The target is the tRNA (N6-threonylcarbamoyladenosine(37)-N6)-methyltransferase TrmO from Methanosarcinaceae, or possibly one domain of it.

Target sequence: MSENNNDISIVMHPIGFVNNSISGPASAREKKDTESLIVLNSEYAEGLDSITDFEKIQVFFYFHLSEGFSMMQKRRYDGKVAGVFASRSPKRPNGIGVTVVDLLKVDDNILHVKGLDAINGTPVLDIKPYIPQ

Starting nanobody, numbered sequentially along the chain: QVKLEESGGGLVQAGGSLRLSCAASGRTSSIWLMGWFRQTPGKERELVAAIFWSDDSTHYADSVKGRFTISRDNAKSTVYLQMNSLKPEDTAVYYCAAFDDSSMRYYWGPGTQVTVSS

Every structure and every verdict on binding here is a computer prediction, not a measurement.

The first step makes W32M + F99W, and predicted binding is much weaker. In CDR1, Trp32 lies against the target's Pro14, Ile15 and Gly16 and hydrogen-bonds to the Pro14 backbone, while Phe99 in CDR3 rests on target Pro14 and Pro123. The variant cannot be placed reliably, so its contacts are unknown. Either losing one ring or enlarging the other could be responsible, and the starting design remains the current lead.

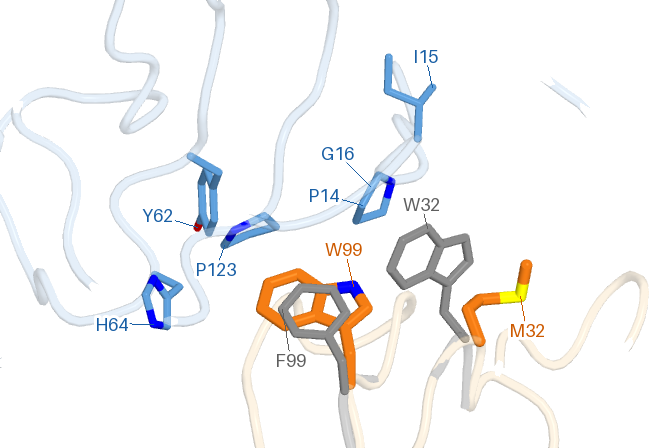
W32M + F99W near target Pro14, Ile15, Gly16 and Pro123, with old side chains in gray, new ones in orange and target residues in blue. In every panel, a dashed line is a polar contact in that particular model; some don't hold up in repeat predictions, and the text doesn't count them.

With F99V alone, predicted affinity falls sharply and the position of the nanobody is again uncertain. Proline rings make good partners for an aromatic face. Valine is hydrophobic too, but is probably too short to reach the target prolines that Phe99 touches.

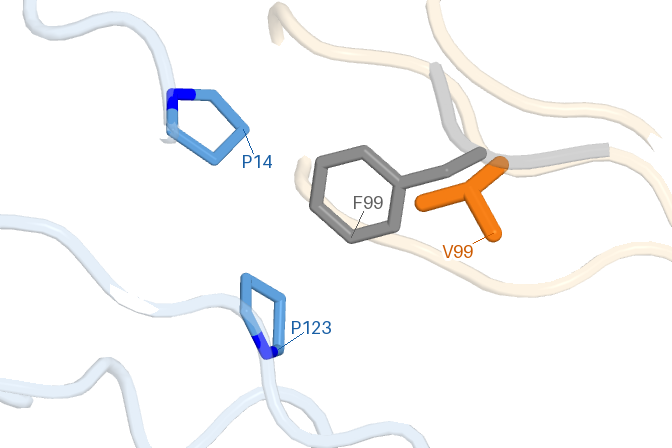
F99V beside target Pro14 and Pro123.

H59L, in CDR2, is predicted to bind far worse. His59 sits against Val39 and Ile110, both on target strands, so leucine might seem a natural match. Yet no dependable model of the complex emerges, which suggests that hydrophobicity alone is not enough here.

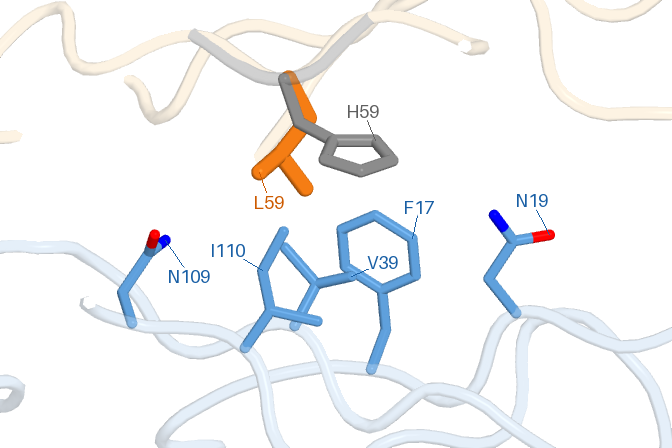
H59L overlaid on the earlier design's pose, near target Val39 and Ile110.

For L33D + R105F, the modelled interaction gets much weaker. Leu33 in CDR1 touches the target's Phe17, and Arg105 in CDR3 forms a salt bridge with target Glu67. Aspartate would put a charge beside a nonpolar ring, and phenylalanine cannot form the salt bridge. With no reliable placement, neither explanation can be checked.

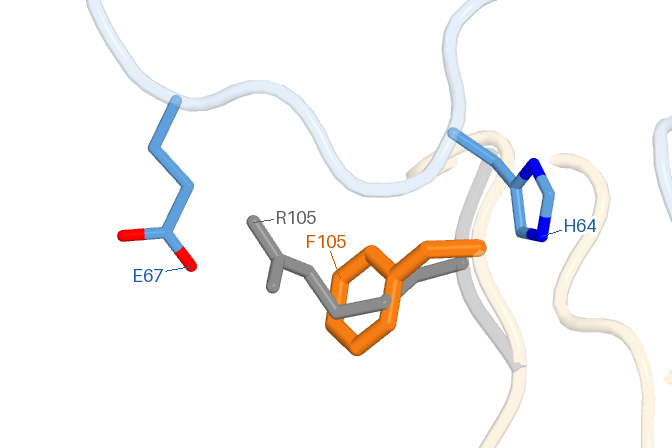
R105F overlaid on the earlier design's pose, near target His64 and Glu67.

H59I is expected to reduce affinity greatly. Like leucine, isoleucine leaves the binding arrangement unresolved. Both put a branched aliphatic group where a flat ring met the target's Val39 and Ile110, so side-chain shape may matter at this position.

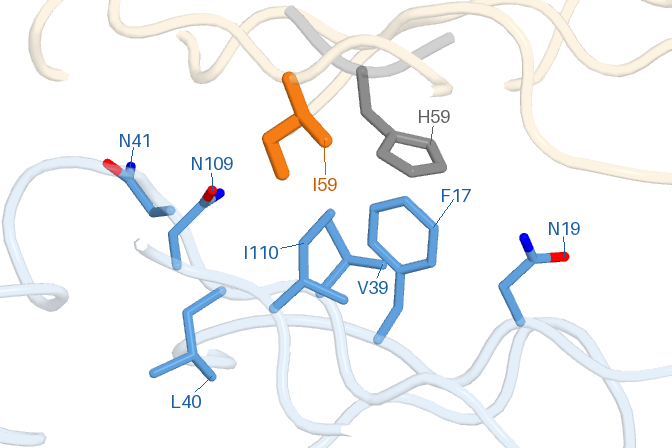
H59I among target Phe17, Asn19, Val39 and Ile110.

Next comes F99I, and predicted affinity drops steeply. Ile99 keeps no consistent hold on the target, whereas phenylalanine reached Pro14 and Pro123. Elsewhere, the binder's Met104 picks up target Met12 and Leu125, and framework Glu44 loses its salt bridge to target Lys31. Together with the valine result, this suggests that position 99 needs the reach and flat face of its ring.

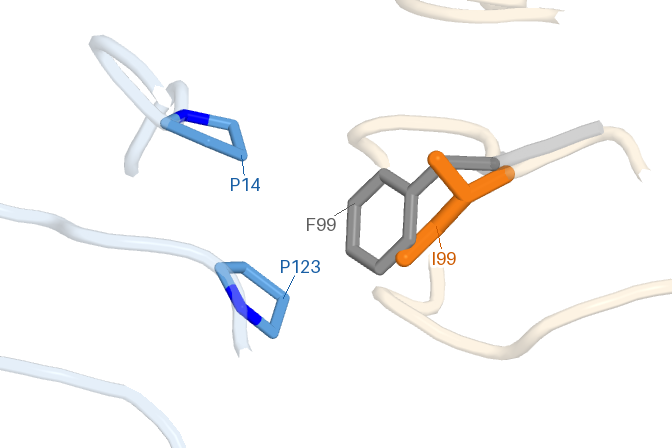
F99I beside target Pro14 and Pro123.

With H59F, predicted binding is stronger, and this variant becomes the current lead. Phe59 keeps histidine's contacts with the target's Val39 and Ile110 and extends to Phe17, Asn19 and Leu37, while the binder's framework Leu47 gives up its contact with Asn19. The larger, nonpolar ring appears to cover this mostly hydrophobic strand surface well. Since leucine and isoleucine did so poorly, the likely requirement is a flat aromatic group.

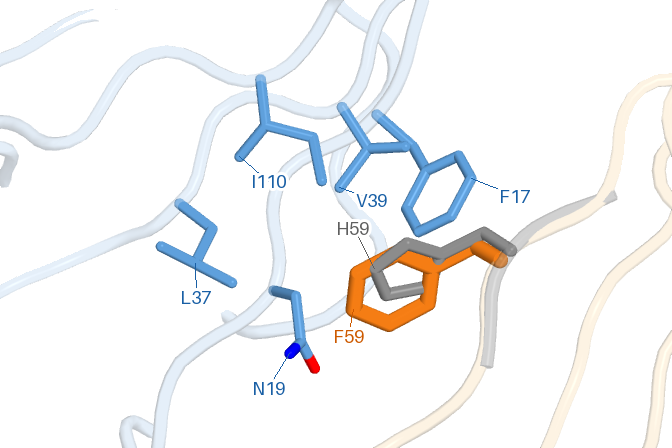
H59F with target Phe17, Asn19, Leu37, Val39 and Ile110.

F52Y + D55N + M104H makes the modelled interaction far weaker. In CDR2, Phe52 lies across the target's Phe17, Val39, Leu40 and Asn41. Tyr52 hydrogen-bonds to the Val39 backbone, but its nonpolar contact shrinks to Phe17. Asn55 removes a negative charge near target Glu43 without finding a partner, and His104 touches target Val11 in place of the Pro14 and Tyr62 that methionine reached. The whole nanobody shifts, so no single change can be blamed, and the lead stands.

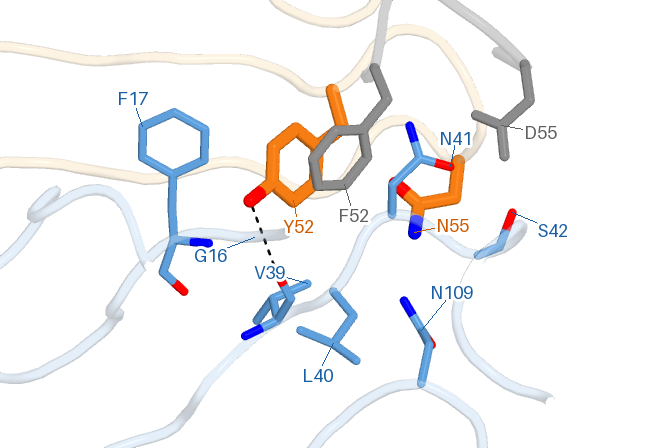
F52Y and D55N near target Phe17, Val39, Leu40 and Asn41.

On its own, F52R is predicted to bind much worse, and the complex has no trustworthy geometry. A flexible, charged side chain is probably a poor substitute for a ring settled among the target's Phe17, Val39, Leu40 and Asn41.

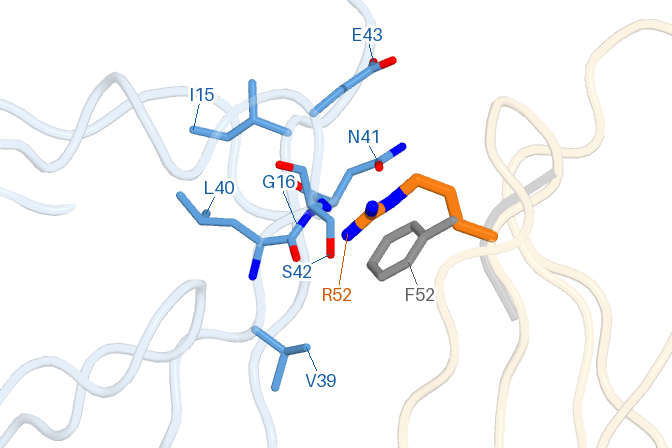
F52R overlaid on the earlier design's pose, near target Val39, Leu40, Asn41 and Glu43.

Predicted affinity rises with W32F + S102G, and both changes join H59F in the current lead. Phe32 stays against the target's Pro14 and Gly16, losing the Ile15 contact and tryptophan's backbone hydrogen bond, while the binder's Phe52 now reaches Gly16 as well. Position 102 in CDR3 has no lasting target contact as serine or glycine. The smaller ring may let its neighbours settle closer, or glycine may ease the loop's shape. Either way, the hydrogen bond from position 32 proves dispensable in the model.

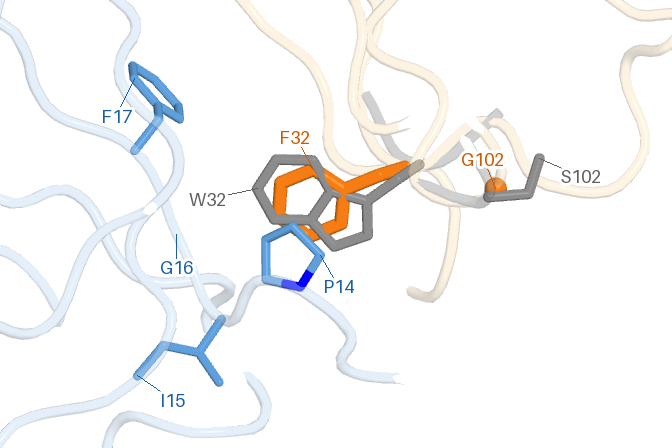
W32F + S102G, with target Pro14, Ile15, Gly16 and Phe17.

S54G + D55E + Y106H is expected to reduce affinity substantially. Gly54 cannot make serine's hydrogen bonds to the target's Asn41 and Glu43. Glu55 touches both residues, but loses aspartate's bond to the Glu43 backbone and keeps the like charges close. In CDR3, His106 hydrogen-bonds to target His64 but gives up tyrosine's contact and backbone hydrogen bond with Gly121. The binder's Phe32 also leaves target Gly16, and Phe99 leaves Pro14. The cost may be spread over all these losses.

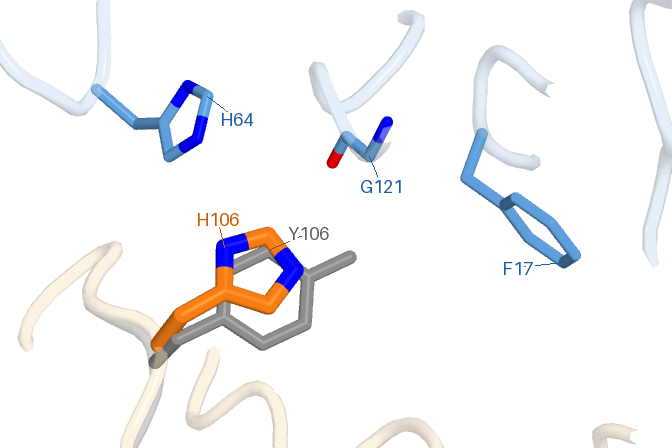
Y106H near target Phe17, His64 and Gly121.

For F52Y + D101A, predicted binding is weaker. Tyr52 keeps most of phenylalanine's contacts and again bonds to the backbone of target Val39. In CDR3, Asp101 hydrogen-bonds to the target's His13 and touches His13 and Pro14, whereas alanine only grazes Pro14. The binder's Glu44 gains a hydrogen bond to target Ser23 and a salt bridge to Lys31, but extra polar contacts do not guarantee a better prediction. The changes cannot be separated, though neither variant carrying Tyr52 has improved on the lead.

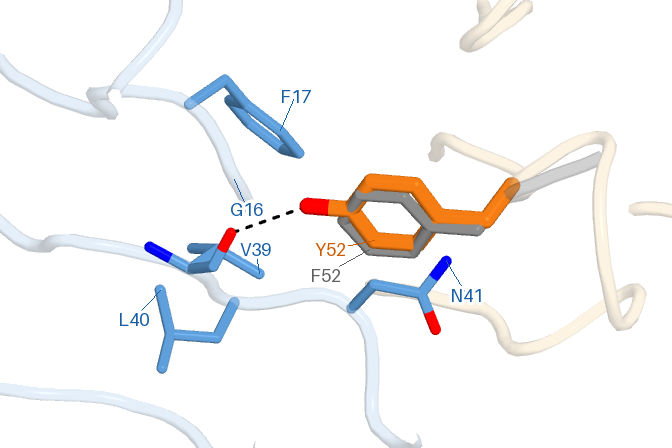
F52Y with target Gly16, Phe17, Val39, Leu40 and Asn41.

R105N follows, and predicted affinity falls. In the current lead Arg105 no longer has a persistent target contact. Asn105 just brushes the target's His64, and the binder's Glu44 gains a hydrogen bond to target Ser23. These contacts do not explain the decline, although arginine could offer a loose attraction to target Glu67, its partner in the starting design.

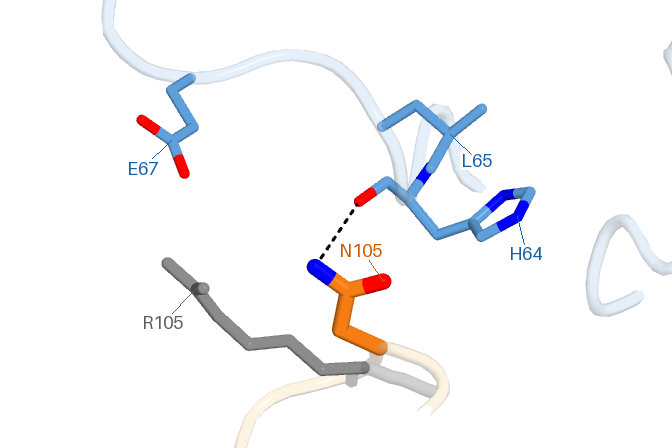
R105N near target His64, Leu65 and Glu67.

The modelled interaction gets far weaker with D101E + Y106F, and no convincing complex is found. Glutamate lengthens the side chain that met the target's His13 and Pro14. Phenylalanine lacks tyrosine's hydroxyl, the likely source of the hydrogen bond to the backbone of target Gly121. Both changes are chemically modest, but at least one, or their combination, is poorly tolerated.

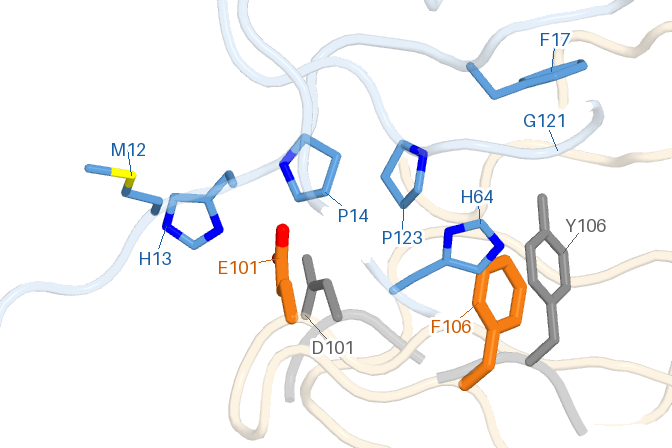
D101E + Y106F near target His13, Pro14, His64 and Gly121.

A50V + D55T + D101T is expected to enhance affinity, and the current lead takes on all three changes. Val50 in CDR2 touches the target's Phe17 as alanine did, with more nonpolar surface. Thr55 removes the negative charge beside target Glu43, lies against Asn41 and Glu43, and trades a bond to the Glu43 backbone for one to Asn41. The binder's Ser57 also gains a hydrogen bond to target Ser42. Thr101 keeps target Pro14 but releases His13, and Phe99 loses its Pro14 contact. Relief of charge repulsion with better hydrogen bonding is a plausible reason for the gain, but no change is tested alone.

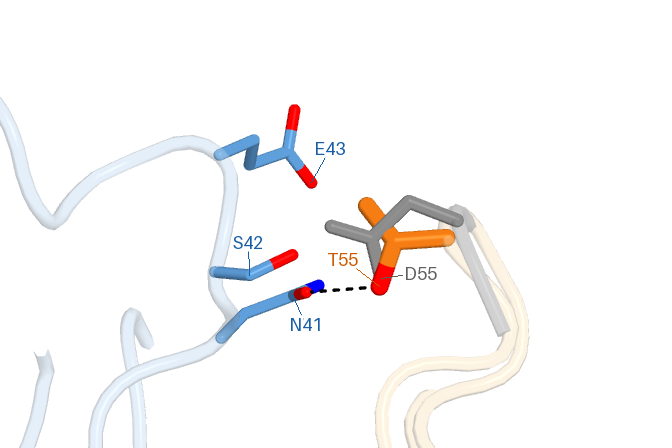
D55T beside target Asn41, Ser42 and Glu43.

L33F + G102K + M104P is predicted to bind worse. Phe33 touches the target's Phe17 just as leucine did, and Lys102, like glycine, finds no regular partner. Pro104 keeps methionine's contact with target Tyr62 but loses Pro14, while the binder's Phe99 gains target His64. The lost contact may matter, and removing a glycine while adding a proline could also constrain CDR3 unfavorably.

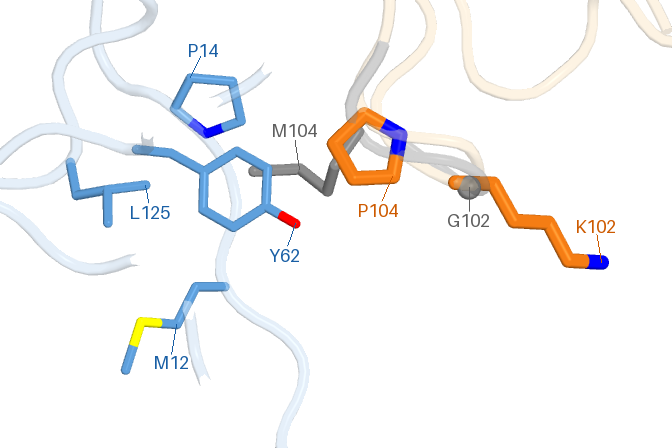
M104P and G102K near target Met12, Pro14, Tyr62 and Leu125.

With V50G + S54D + Y106L, predicted affinity falls a long way and the nanobody has no well-defined position. Glycine removes the side chain facing the target's Phe17. Aspartate brings a negative charge to the place where Ser54 bonded to target Asn41 and Glu43. Leucine lacks the ring and hydroxyl that Tyr106 presented to target His64 and Gly121. Any of these could contribute.

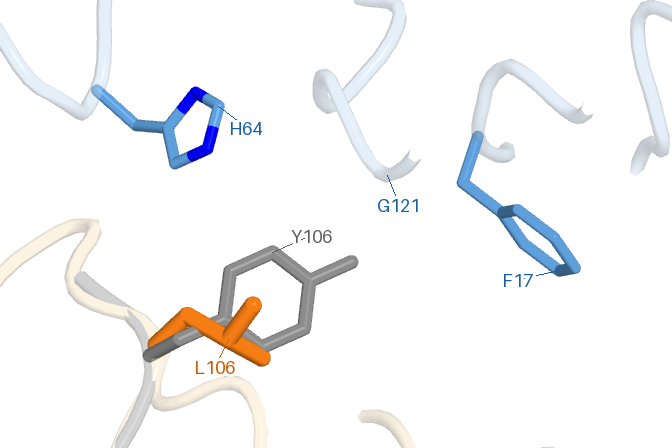
Y106L overlaid on the earlier design's pose, near target Phe17, His64 and Gly121.

F32T + F59T + T101A leaves predicted binding much weaker, again without a credible model of the complex. Small threonines replace the ring over the target's Pro14, Ile15 and Gly16 and the ring over the patch around Val39, while alanine trims the side chain touching Pro14. Lost nonpolar surface is the likely cause, though its share at each position is unknown.

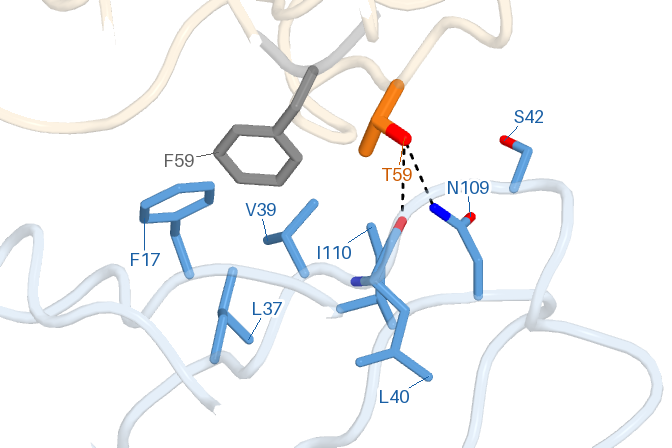
F59T near target Phe17, Leu37, Val39 and Ile110.

The best design overall is the current lead, carrying W32F + A50V + D55T + H59F + D101T + S102G. It is predicted to bind far better than the starting nanobody, and its interface is modelled with confidence.

Its sequence: QVKLEESGGGLVQAGGSLRLSCAASGRTSSIFLMGWFRQTPGKERELVAVIFWSTDSTFYADSVKGRFTISRDNAKSTVYLQMNSLKPEDTAVYYCAAFDTGSMRYYWGPGTQVTVSS

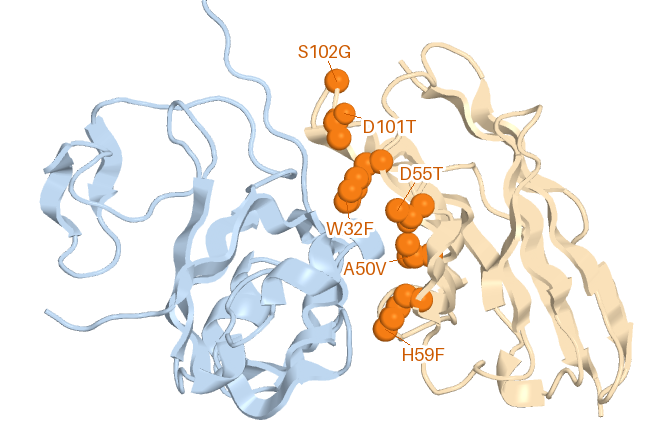
The whole final complex, with the target in pale blue, the binder in pale orange and side chains that differ from the start as orange spheres.

The predictions favor a binder that covers the target's strand surface around Phe17 and Val39 with nonpolar side chains, especially flat rings. The clearest evidence comes from single changes. Binder position 59 favors phenylalanine over histidine, and both over leucine or isoleucine. Position 99, against target Pro123, favors phenylalanine over valine or isoleucine, and position 52 favors it over arginine. In the best design, binder Leu33, Leu47 and Val50 also surround target Phe17, while Phe32, Thr101 and Met104 gather around target Pro14.

At the target's Asn41, Ser42 and Glu43, the predictions lean toward small, neutral hydrogen-bonding side chains, as in binder Ser54, Thr55 and Ser57. They also support keeping binder Tyr106 against target His64 and Gly121. Both preferences rest on combined changes and are less certain. Arginine is preferred to asparagine at binder position 105, even without a clear contact.

The changes to avoid, on these predictions, are swapping interface rings for branched or small side chains, placing charge on the hydrophobic patch, and probably putting acidic residues next to target Glu43.